# Fitting a nanobody to a plant COQ10 START domain protein

The surface this nanobody covers is a stretch of β-strands and neighbouring loops, where glutamates and lysines mingle with small and hydrophobic residues. It belongs to a coenzyme Q-binding protein COQ10 START domain-containing protein from flowering plants (Mesangiospermae), and the sequence may represent just one domain.

Target: MSLIQKGGGASALQDKEPESTETLSGDGVCIEIKRIGRNFRKIRSKVGIDASLDTVWNIMTDYEKLADIIPGLVVSKLVEKKGNSARLYQIAQQNLPLGLKFNAKVVLDCYEKDLEISPFGKKRDIEFKMVEGDFQCFEGKWSIEQLNGGQCKDSEASFDQNFQTSLSYAVDVKPKLWLPVHLIEGRICREIKTNLTSIGEEAKKVFGTLRSL

Starting nanobody: QVQLVESGGGSVQAGGSLRLSCAASGQTYRINAMGWFRQAPGKEREGVAALRTYTGSTYYADSVKGRFTVSLDNAKNTVYLQMNSLKPEDTALYYCAADVSLEETDPLGDGYSYWGQGTQVTVSA

Structure prediction before any mutation:
């Protein structure tokens, strides 16, 4: 292989620095991508959610119902649950142009972390790691954070009292060597945006129903 | 996307106190840290105090430890800097900053994403 080989048009994409790039979508989902070498990505994302942490947590830990909420997740089966540990079998499907579909299968070990409380709010994480599946590396965490803003001085007029909940999704992904990550990176990011938006809308709906009772 | 508005600056004699406020608006869920910075004439801007919003951890420059306190009122999306025992060398333009990076940053470093316009603090001898 010649060491003097220079990239052409495609090399503009390969010439991007490995540091993070931030993309703010129109739906309010923030995504940052850190490119580690040619075939490994660290993707971080965050969205604000109009619901309590407890509402989001209950949605996120109802593992077998996730496929009803997350549009790209066509299978989510709980293989085993032991205390705060869960093993999931999941199939994610992306619809590609021209009617094509792409499936990714994973067996994930999830670990539900304890609720962390501070004077300013609360946080709760689900860590996950692929133990087998269609990637070389797939691991990360879901993070739910709520700032205390619920000063209920007037419960009837205080519906706008501000607590702020965010949902963060962090994933380190390396596809198998025969599938270059730059070919699927854009699809992964679009799927993350869609999934976060869908979870946020379901949480808002569930939380709104609870408050109206 | 995130807007920051400082207030509370002014003139005070040495030994006095001031309380700075910084109200955040817009996409405030993105904020992972709030910081106060200052720049005196002829000096580089320096981090003074910072707070990580979800953990509540606070950080102070050595020059202000024991005199300044940073705090957060989540209901108003407002961070405060209580400045006690002020000295003439505290005279500076004080800036509020917000960090929205999804990776951890130095809380007193000036790599913050959003900045206020600044509020002047003048301490006379």
């Amino acid at each position: 292989m010649s060491l003097i080989q220079k990239g052409g048009g495609a090399s503009a994409l390969q010439d991007k620095e490995p540091e993070s790039t931030e993309t703010l979508s129109g739906d309010g989902v923030c995504i940052e991508i850190k490119r580690i070498g040619r075939n490994f990505r660290k993707i971080r994302s965050k969205v604000g959610i109009d619901a309590s942490l407890d509402t989001v947590w209950n949605i996120m830990t109802d593992y077998e119902k996730l496929a009803d909420i997350i549009p790209g997740l066509v299978v989510s089966k709980l293989v085993e649950k032991k205390g705060n540990s869960a093993r999931l079998y999941q199939i994610a499907q992306q619809n590609l142009p021209l009617g094509l579909k792409f499936n990714a299968k994973v067996v994930l070990d999830c670990y539900e972390k304890d609720l962390e409380i501070s004077p300013f709010g609360k946080k709760r994480d689900i860590e996950f790691k692929m133990v087998e599946g269609d990637f070389q590396c797939f691991e990360g965490k879901w993070s739910i954070e709520q700032l205390n803003g619920g000063q209920c001085k007037d419960s009837e007029a205080s519906f706008d009292q501000n607590f702020q909940t965010s949902l963060s999704y962090a994933v380190d992904v390396k596809p198998k060597l025969w599938l270059p990550v730059h070919l699927i990176e854009g699809r992964i990011c679009r799927e993350i945006k869609t999934n976060l938006t869908s979870i946020g809308e379901e949480a808002k709906k569930v939380f709104g129903t609870l408050r109206s009772l | 996307q995130v807007q920051l508005v400082e207030s509370g600056g002014g003139s005070v004699q040495a030994g006095g106190s001031l309380r700075l406020s910084c109200a955040a608006s817009g996409q405030t869920y993105r904020i992972n840290a709030m910081g106060w910075f200052r720049q005196a004439p002829g000096k580089e801007r320096e981090g003074v105090a910072a707070l990580r919003t979800y953990t509540g951890s606070t950080y102070y420059a050595d020059s202000v430890k024991g005199r300044f306190t940073v705090s957060l009122d989540n209901a108003k999306n407002t961070v405060y800097l209580q400045m006690n025992s002020l000295k003439p060398e505290d005279t500076a333009l004080y800036y509020c900053a917000a960090d929205v990076s999804l990776e951890e940053t130095d809380p007193l470093g000036d790599g913050y994403s959003y900045w206020g316009q600044g509020t002047q603090v003048t301490v006379s001898a």

Every structure and every rise or fall in binding here is computed, with no measurement to confirm it. Each design is built on and compared with the best one so far, the template. Substitutions are always in the nanobody, which is numbered straight along its sequence rather than by an antibody scheme.

## 1. Y29→W, V100→T and S101→H

Y29 sits in CDR1, and V100 and S101 in CDR3. Their contacts are unknown, because the starting nanobody cannot be placed reliably on the target. Real talk, are these substitutions bad news for binding? No, good news: predicted binding rises sharply, and this becomes the template.

W29 lies against target G28, K46, V47 and G48, with a backbone hydrogen bond to K46. T100 and H101 only graze target E32. The broad indole ring plausibly suits the flat surface around the glycines, though this design does not isolate it.

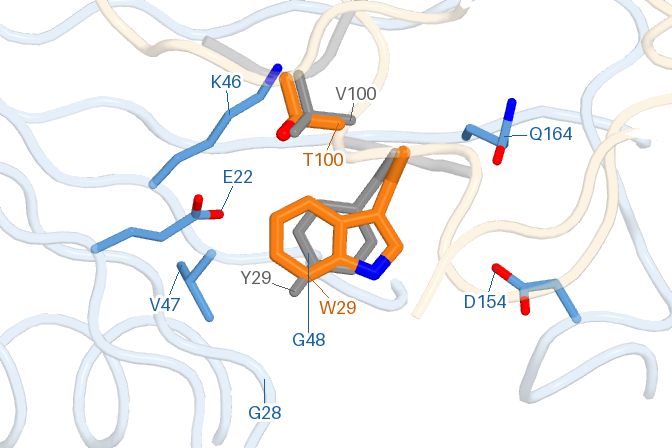
Y29→W and V100→T near target E22, G28, K46, V47 and G48, with old side chains gray, new ones orange and target residues blue. Throughout, dashed lines are the polar contacts of just the one model drawn; some don't hold up in repeat predictions, and the text doesn't count them.

## 2. Q27→E and L102→S

Q27 in CDR1 rests on target L24. L102 in CDR3 covers target C30, E32, R44, S45 and K46, and its backbone hydrogen-bonds to E32. Any binding penalty from this pair? Yes, a heavy one is predicted.

No dependable binding mode remains. Serine is probably too small and polar to replace leucine against the strands, and the new charge at 27 may also hurt.

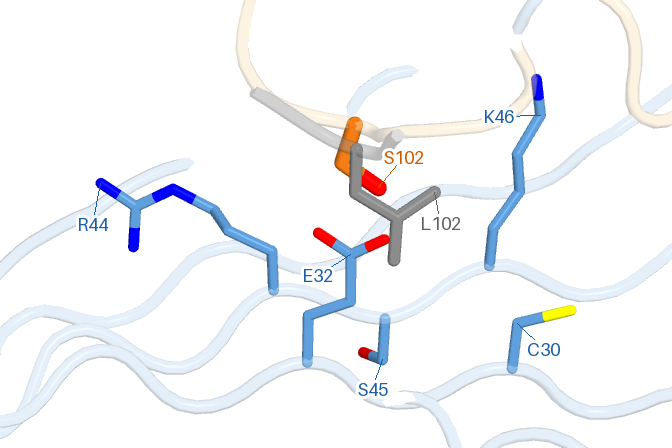
L102→S, overlaid on the template's pose, with target C30, E32, R44, S45 and K46.

## 3. Q27→S, W29→I and Y54→D

Q27 touches target L24, and W29 the patch around target V47. Y54 in CDR2 nestles among target S118, G121, K122, K123, E145 and L147, hydrogen-bonding to the backbone of E116 and K123. Is the binder improved by these substitutions? It appears not; predicted binding is far worse.

The nanobody's position becomes uncertain. Losing both aromatic rings likely strips away much of the packing surface.

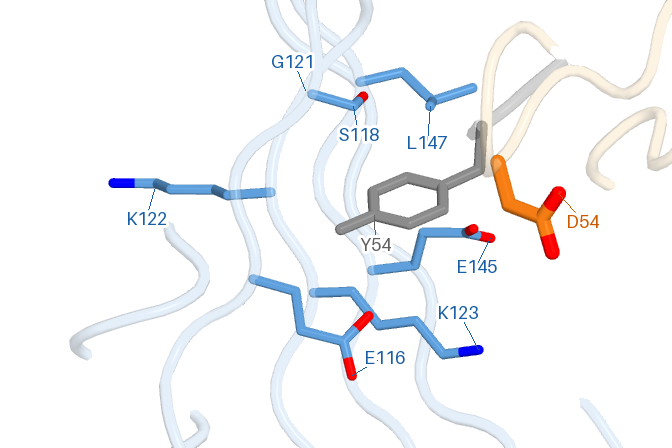
Y54→D, overlaid on the template's pose, with target E116, S118, K122, K123 and E145.

## 4. Y54→F, T55→N and E103→Y

Y54 occupies that same niche, T55 brushes target S118 to F120, and E103 in CDR3 forms a salt bridge with target R44. Can we tell whether the trio improves or worsens binding? It improves it in the prediction, giving a new template.

F54 gives up the hydroxyl's hydrogen bonds but keeps most of the packing and a backbone bond to target S118. N55 stays peripheral. Y103 trades the salt bridge for packing on target E32, K34 and R44 and a hydrogen bond to the K42 backbone. Rings can lie along the carbon stems of charged residues, which may help at both sites.

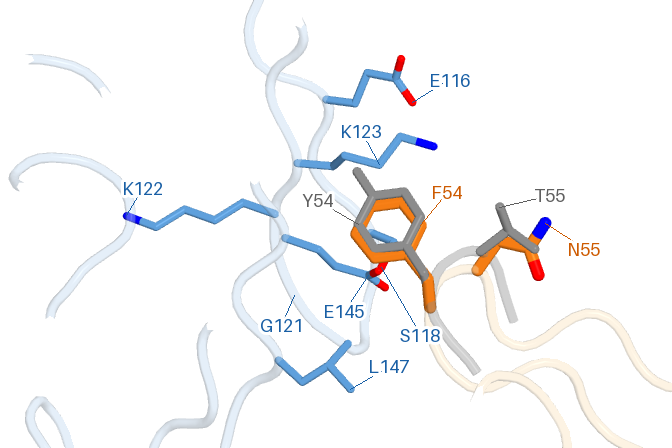
Y54→F and T55→N with target S118, G121, K122, K123 and E145.

## 5. F54→K and Y103→R

F54 packs beside target K122 and K123, and Y103 beside target K34 and R44. Do these substitutions weaken binding? Yes, severely, according to the prediction.

No clear pose emerges. Each swap removes a ring and puts a positive charge near others, so repulsion is a plausible cause.

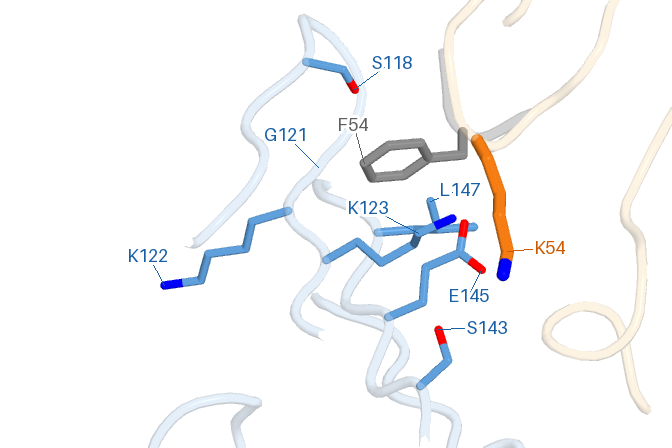
F54→K, overlaid on the template's pose, with target S118, K122, K123 and E145.

## 6. W29→F, H101→S and L102→F

W29 packs on target K46 to G48, H101 skims target E32, and L102 spans the strands carrying target C30 and R44. Is this set bad news for binding? Yes, predicted binding suffers badly.

The complex no longer settles into a trustworthy arrangement. A smaller ring at 29 or a bulkier residue at 102 could each spoil the fit.

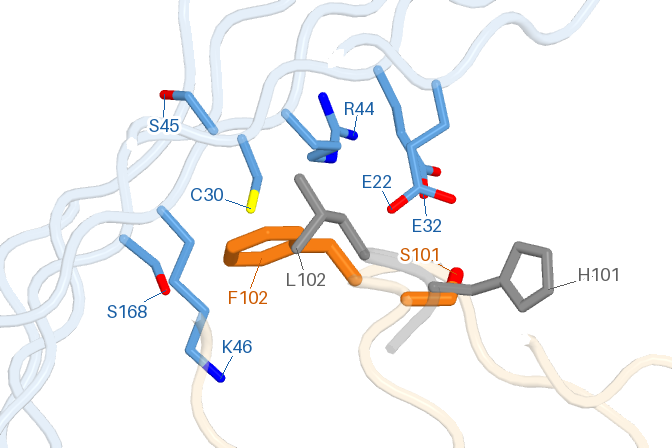
L102→F and H101→S, overlaid on the template's pose, with target C30, E32, R44 and K46.

## 7. R30→K, F54→M and G56→S

R30 in CDR1 forms a salt bridge with target E22 and touches target L24 and C30. F54 fills its niche, and G56 in CDR2 grazes target F120. Any penalty here? Yes, a clear predicted penalty.

K30 keeps only target C30. M54 touches target L147 but loses its packing on S118, G121 and K123, while S56 leans on target F120. Lysine's shorter reach and methionine's lack of a flat face may both cost something.

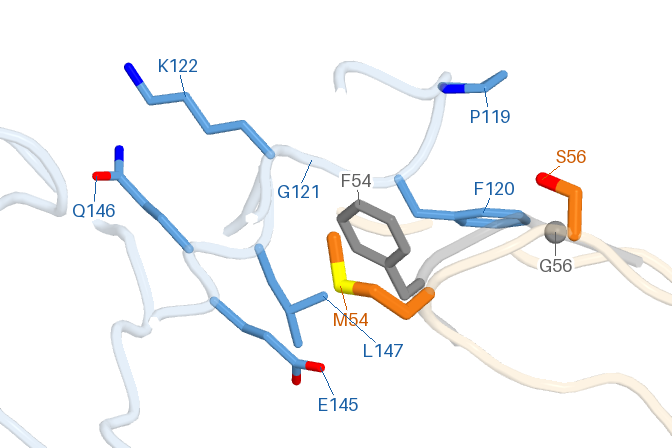
F54→M and G56→S with target F120, G121, K122, E145 and L147.

## 8. W29→Y, F54→Y and L102→Y

These residues sit on target K46 to G48, the niche by target K122, and the strands around target S45, respectively. Is the binder improved by tyrosine at all three? Apparently not; modelled binding drops steeply.

The pose is now unreliable. Y54 was compatible with an earlier template, so suspicion falls on the smaller ring at 29 and the larger, more polar residue at 102.

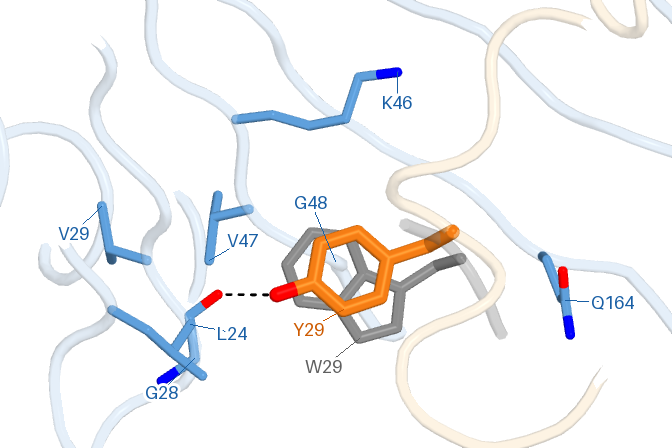
W29→Y with target G28, K46, V47, G48 and Q164.

## 9. R30→Y and L102→I

R30 pairs with target E22, and both R30 and L102 touch target C30. Do these substitutions improve or worsen binding? They are predicted to worsen it greatly.

No convincing placement is found. Tyrosine cannot form the salt bridge, and isoleucine branches closer to the backbone than leucine, which may disturb the fit against the strands.

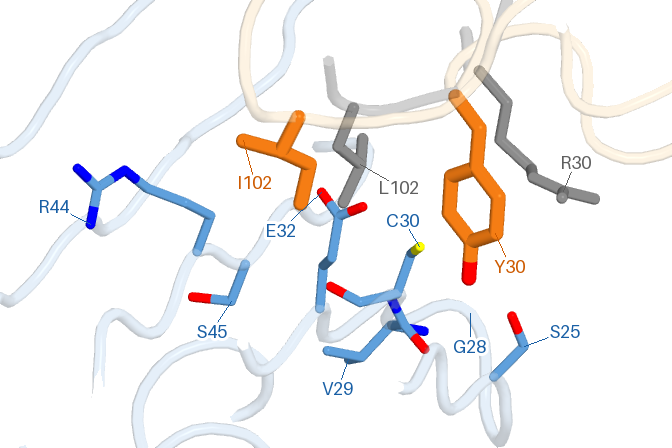
L102→I and R30→Y with target C30, E32, R44 and S45.

## 10. F54→R, G56→I and Y103→R

F54 and Y103 each lie among positively charged target side chains, while G56 just reaches target F120. Does this combination weaken binding? Yes, the computed loss is large.

The nanobody has no well-defined position. As in design 5, positive charges replacing rings are likely culprits, and isoleucine may crowd the CDR2 turn.

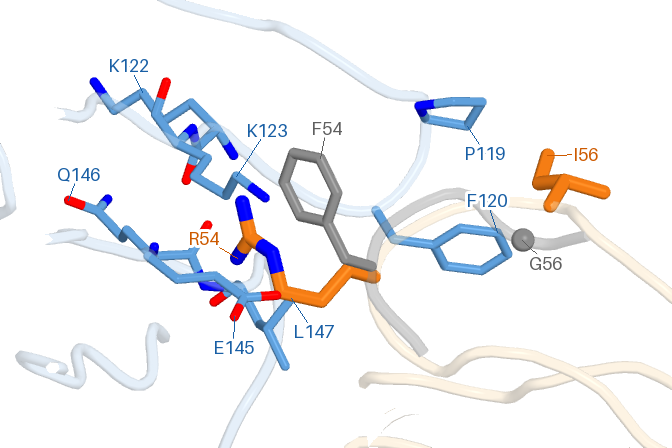
F54→R and G56→I, overlaid on the template's pose, with target F120, K122, K123 and E145.

## 11. T28→N, R30→Y and N55→T

T28 in CDR1 hydrogen-bonds to target Q164, R30 pairs with target E22, and N55 brushes target S118 and F120. Are these changes bad news? Yes, binding is expected to suffer greatly.

Again the pose is uncertain. Threonine at 55 was tolerated earlier, which points toward the CDR1 changes, including the R30→Y shared with design 9.

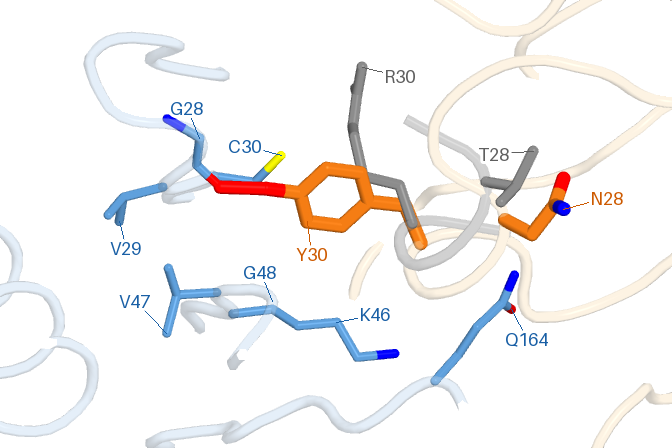
R30→Y and T28→N with target G28, C30, K46 and Q164.

## 12. L102→F, Y103→I and G111→S

L102 and Y103 together cover the strands around target E32 and R44. G111, later in CDR3, has no lasting target contact. Any penalty from these three? Yes, a large predicted one.

F102 loses target C30, I31 and the backbone bond to E32. I103 only grazes target K34, and S111 makes no steady contact. Framework residue N74 also loses its hydrogen bond to target F120, suggesting that a poorer CDR3 fit shifts the whole nanobody.

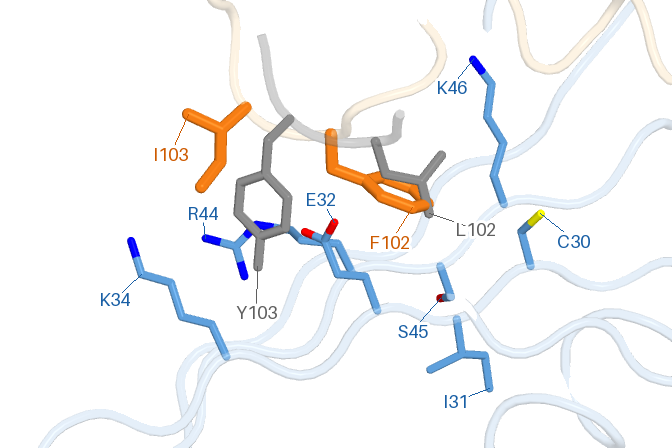
L102→F and Y103→I with target C30, I31, E32, K34 and R44.

## 13. T100→V, H101→S and Y103→E

T100 and H101 skim target E32, while Y103 packs on target E32, K34 and R44. Is the binder improved by restoring the starting residues? It appears not; predicted binding stays about the same, and so does the template.

V100 and S101 remain marginal, and E103 regains its salt bridge with target R44, perhaps offsetting the lost ring. This suggests that W29 drove the gain in design 1, and the CDR2 changes the gain in design 4.

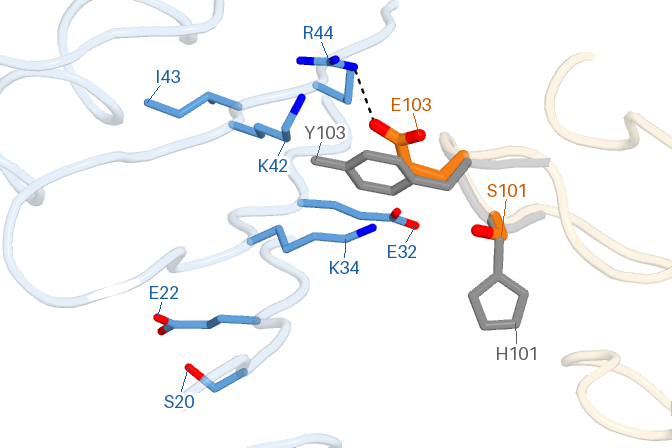
Y103→E and H101→S with target E32, K34, K42 and R44.

## 14. D99→L and G111→S

Neither of these CDR3 residues is in steady contact with the target. Does changing them improve or worsen binding? It improves predicted binding, and this design takes over as the template.

L99 and S111 make no lasting contact either. However, H101 now hydrogen-bonds to target E32, Y103 bonds to that residue's backbone, and F54 packs on target E116, while L102 loses target I31. The pair may reshape or steady CDR3, but the contacts do not reveal how.

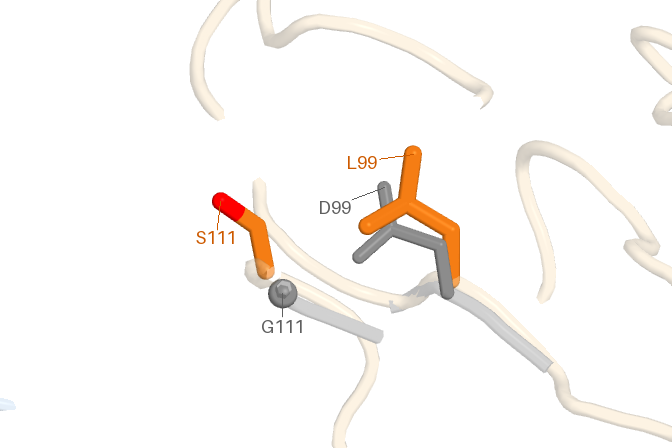
D99→L and G111→S, with no target residue close enough to be drawn.

## 15. T53→V, T100→I and Y103→R

T53 in CDR2 lightly touches target F120 and L147, and T100 grazes target E32. Y103 hydrogen-bonds to the backbone of target E32, K34 and K42. Do these substitutions weaken binding? Yes, the predicted drop is steep.

No reliable pose survives. Every design with R103 has fared this way, consistent with repulsion from target K34 and R44, although it never appears alone.

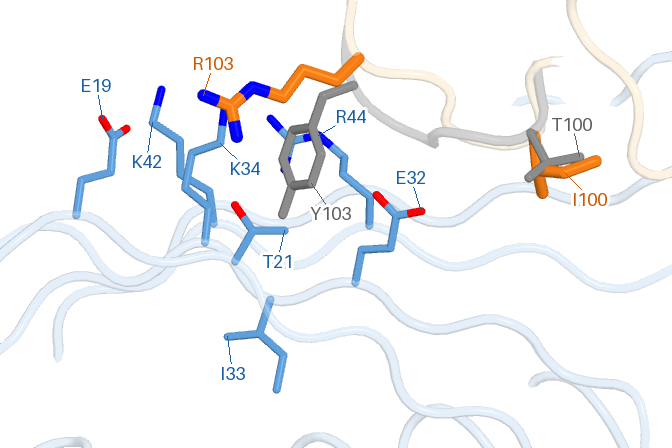
Y103→R and T100→I, overlaid on the template's pose, with target E32, K34, K42 and R44.

## 16. T28→Y, W29→M and H101→K

T28 brushes target Q164, W29 packs on target C30, K46 to G48 and S166, and H101 hydrogen-bonds to target E32. Is this trio bad news for binding? Yes, modelled binding suffers heavily.

The binding mode cannot be pinned down. Lysine might pair with target E32, but methionine probably cannot cover the indole's footprint, and tyrosine adds bulk next door.

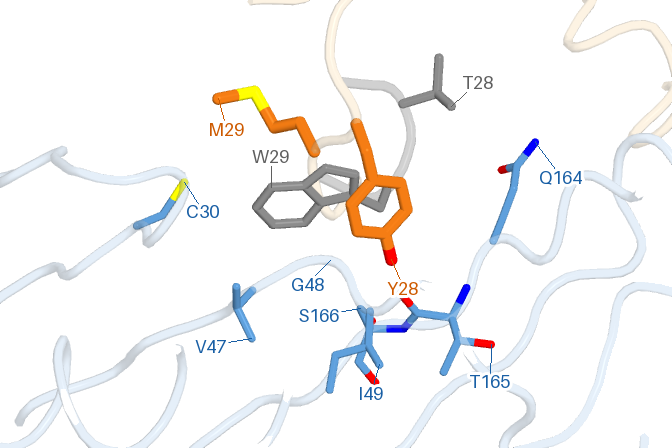
W29→M and T28→Y, overlaid on the template's pose, with target C30, V47, G48, Q164 and S166.

## 17. T53→A and G56→L

These residues flank F54 and N55, and both lightly touch target F120. Any penalty from swapping them? Yes, a large one in the prediction.

A53 still grazes target F120 and L56 packs against it, but F54 loses target E116, E145 and its backbone bond to S118. The altered turn seems to unseat the ring, a cost the new contact does not repay.

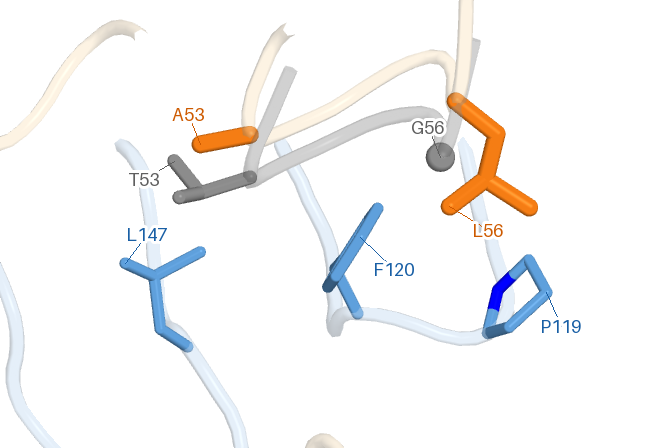
G56→L and T53→A with target P119, F120 and L147.

## 18. T53→P, L102→F and Y103→G

T53 sits near target F120 and L147, while L102 and Y103 grip the strands around target E32. Is the binder improved by these substitutions? It appears not; computed binding is much worse.

P53 stays marginal. F102 packs on the same residues as leucine but lacks the backbone bond to target E32, and G103 loses steady contact. F54's packing on target S118 and N74's bond to target F120 also go, so the damage seems to spread across the interface.

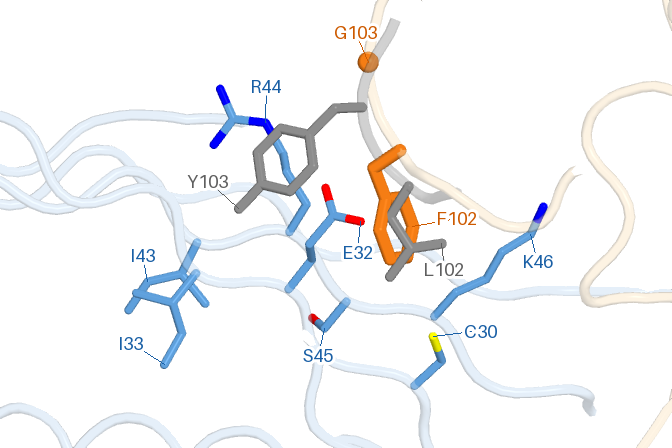
L102→F and Y103→G with target C30, E32, R44, S45 and K46.

## What this target wants

The best design is number 14, which carries Y29→W, Y54→F, T55→N, D99→L, V100→T, S101→H, E103→Y and G111→S. It is predicted to bind far better than the start, with a confidently modelled interface.

Final nanobody: QVQLVESGGGSVQAGGSLRLSCAASGQTWRINAMGWFRQAPGKEREGVAALRTFNGSTYYADSVKGRFTVSLDNAKNTVYLQMNSLKPEDTALYYCAALTHLYETDPLGDSYSYWGQGTQVTVSA

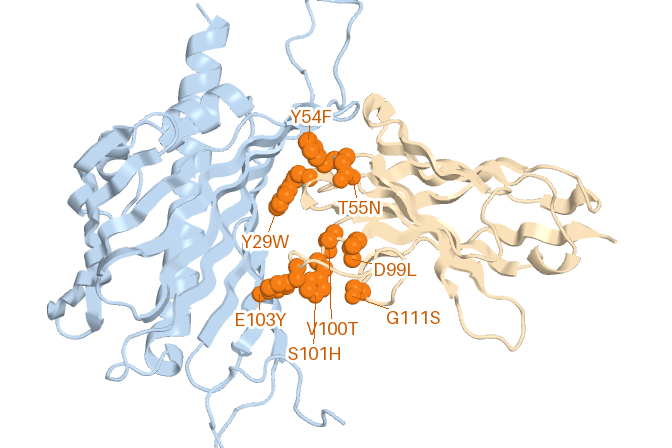
The whole final complex, with the target pale blue, the nanobody pale orange and side chains that differ from the start as orange spheres.

The predictions favor an anchor in each CDR: a broad tryptophan at 29 against target K46 to G48, an aromatic ring at 54 (phenylalanine in the best design) beside target K122 and K123, and leucine at 102 across the strands bearing target C30 and R44. Every design replacing W29 or L102 fares far worse, though always alongside other substitutions.

Around these anchors, the models favor hydrogen-bonding side chains. Tyrosine at 103 reaches the target backbone, although glutamate pairing with target R44 looks workable too. H101 bonds to target E32 and the nanobody's N32 to target K46. In the framework, L72 and N74 hold target F120, and N77 bonds to target Q164. The L99 and S111 pair appears to help from outside the interface.

The predictions argue against charge at 54, arginine or a stripped-down side chain at 103, and bulk at 56. They also favor keeping R30 and T53, since no design that changes either holds up.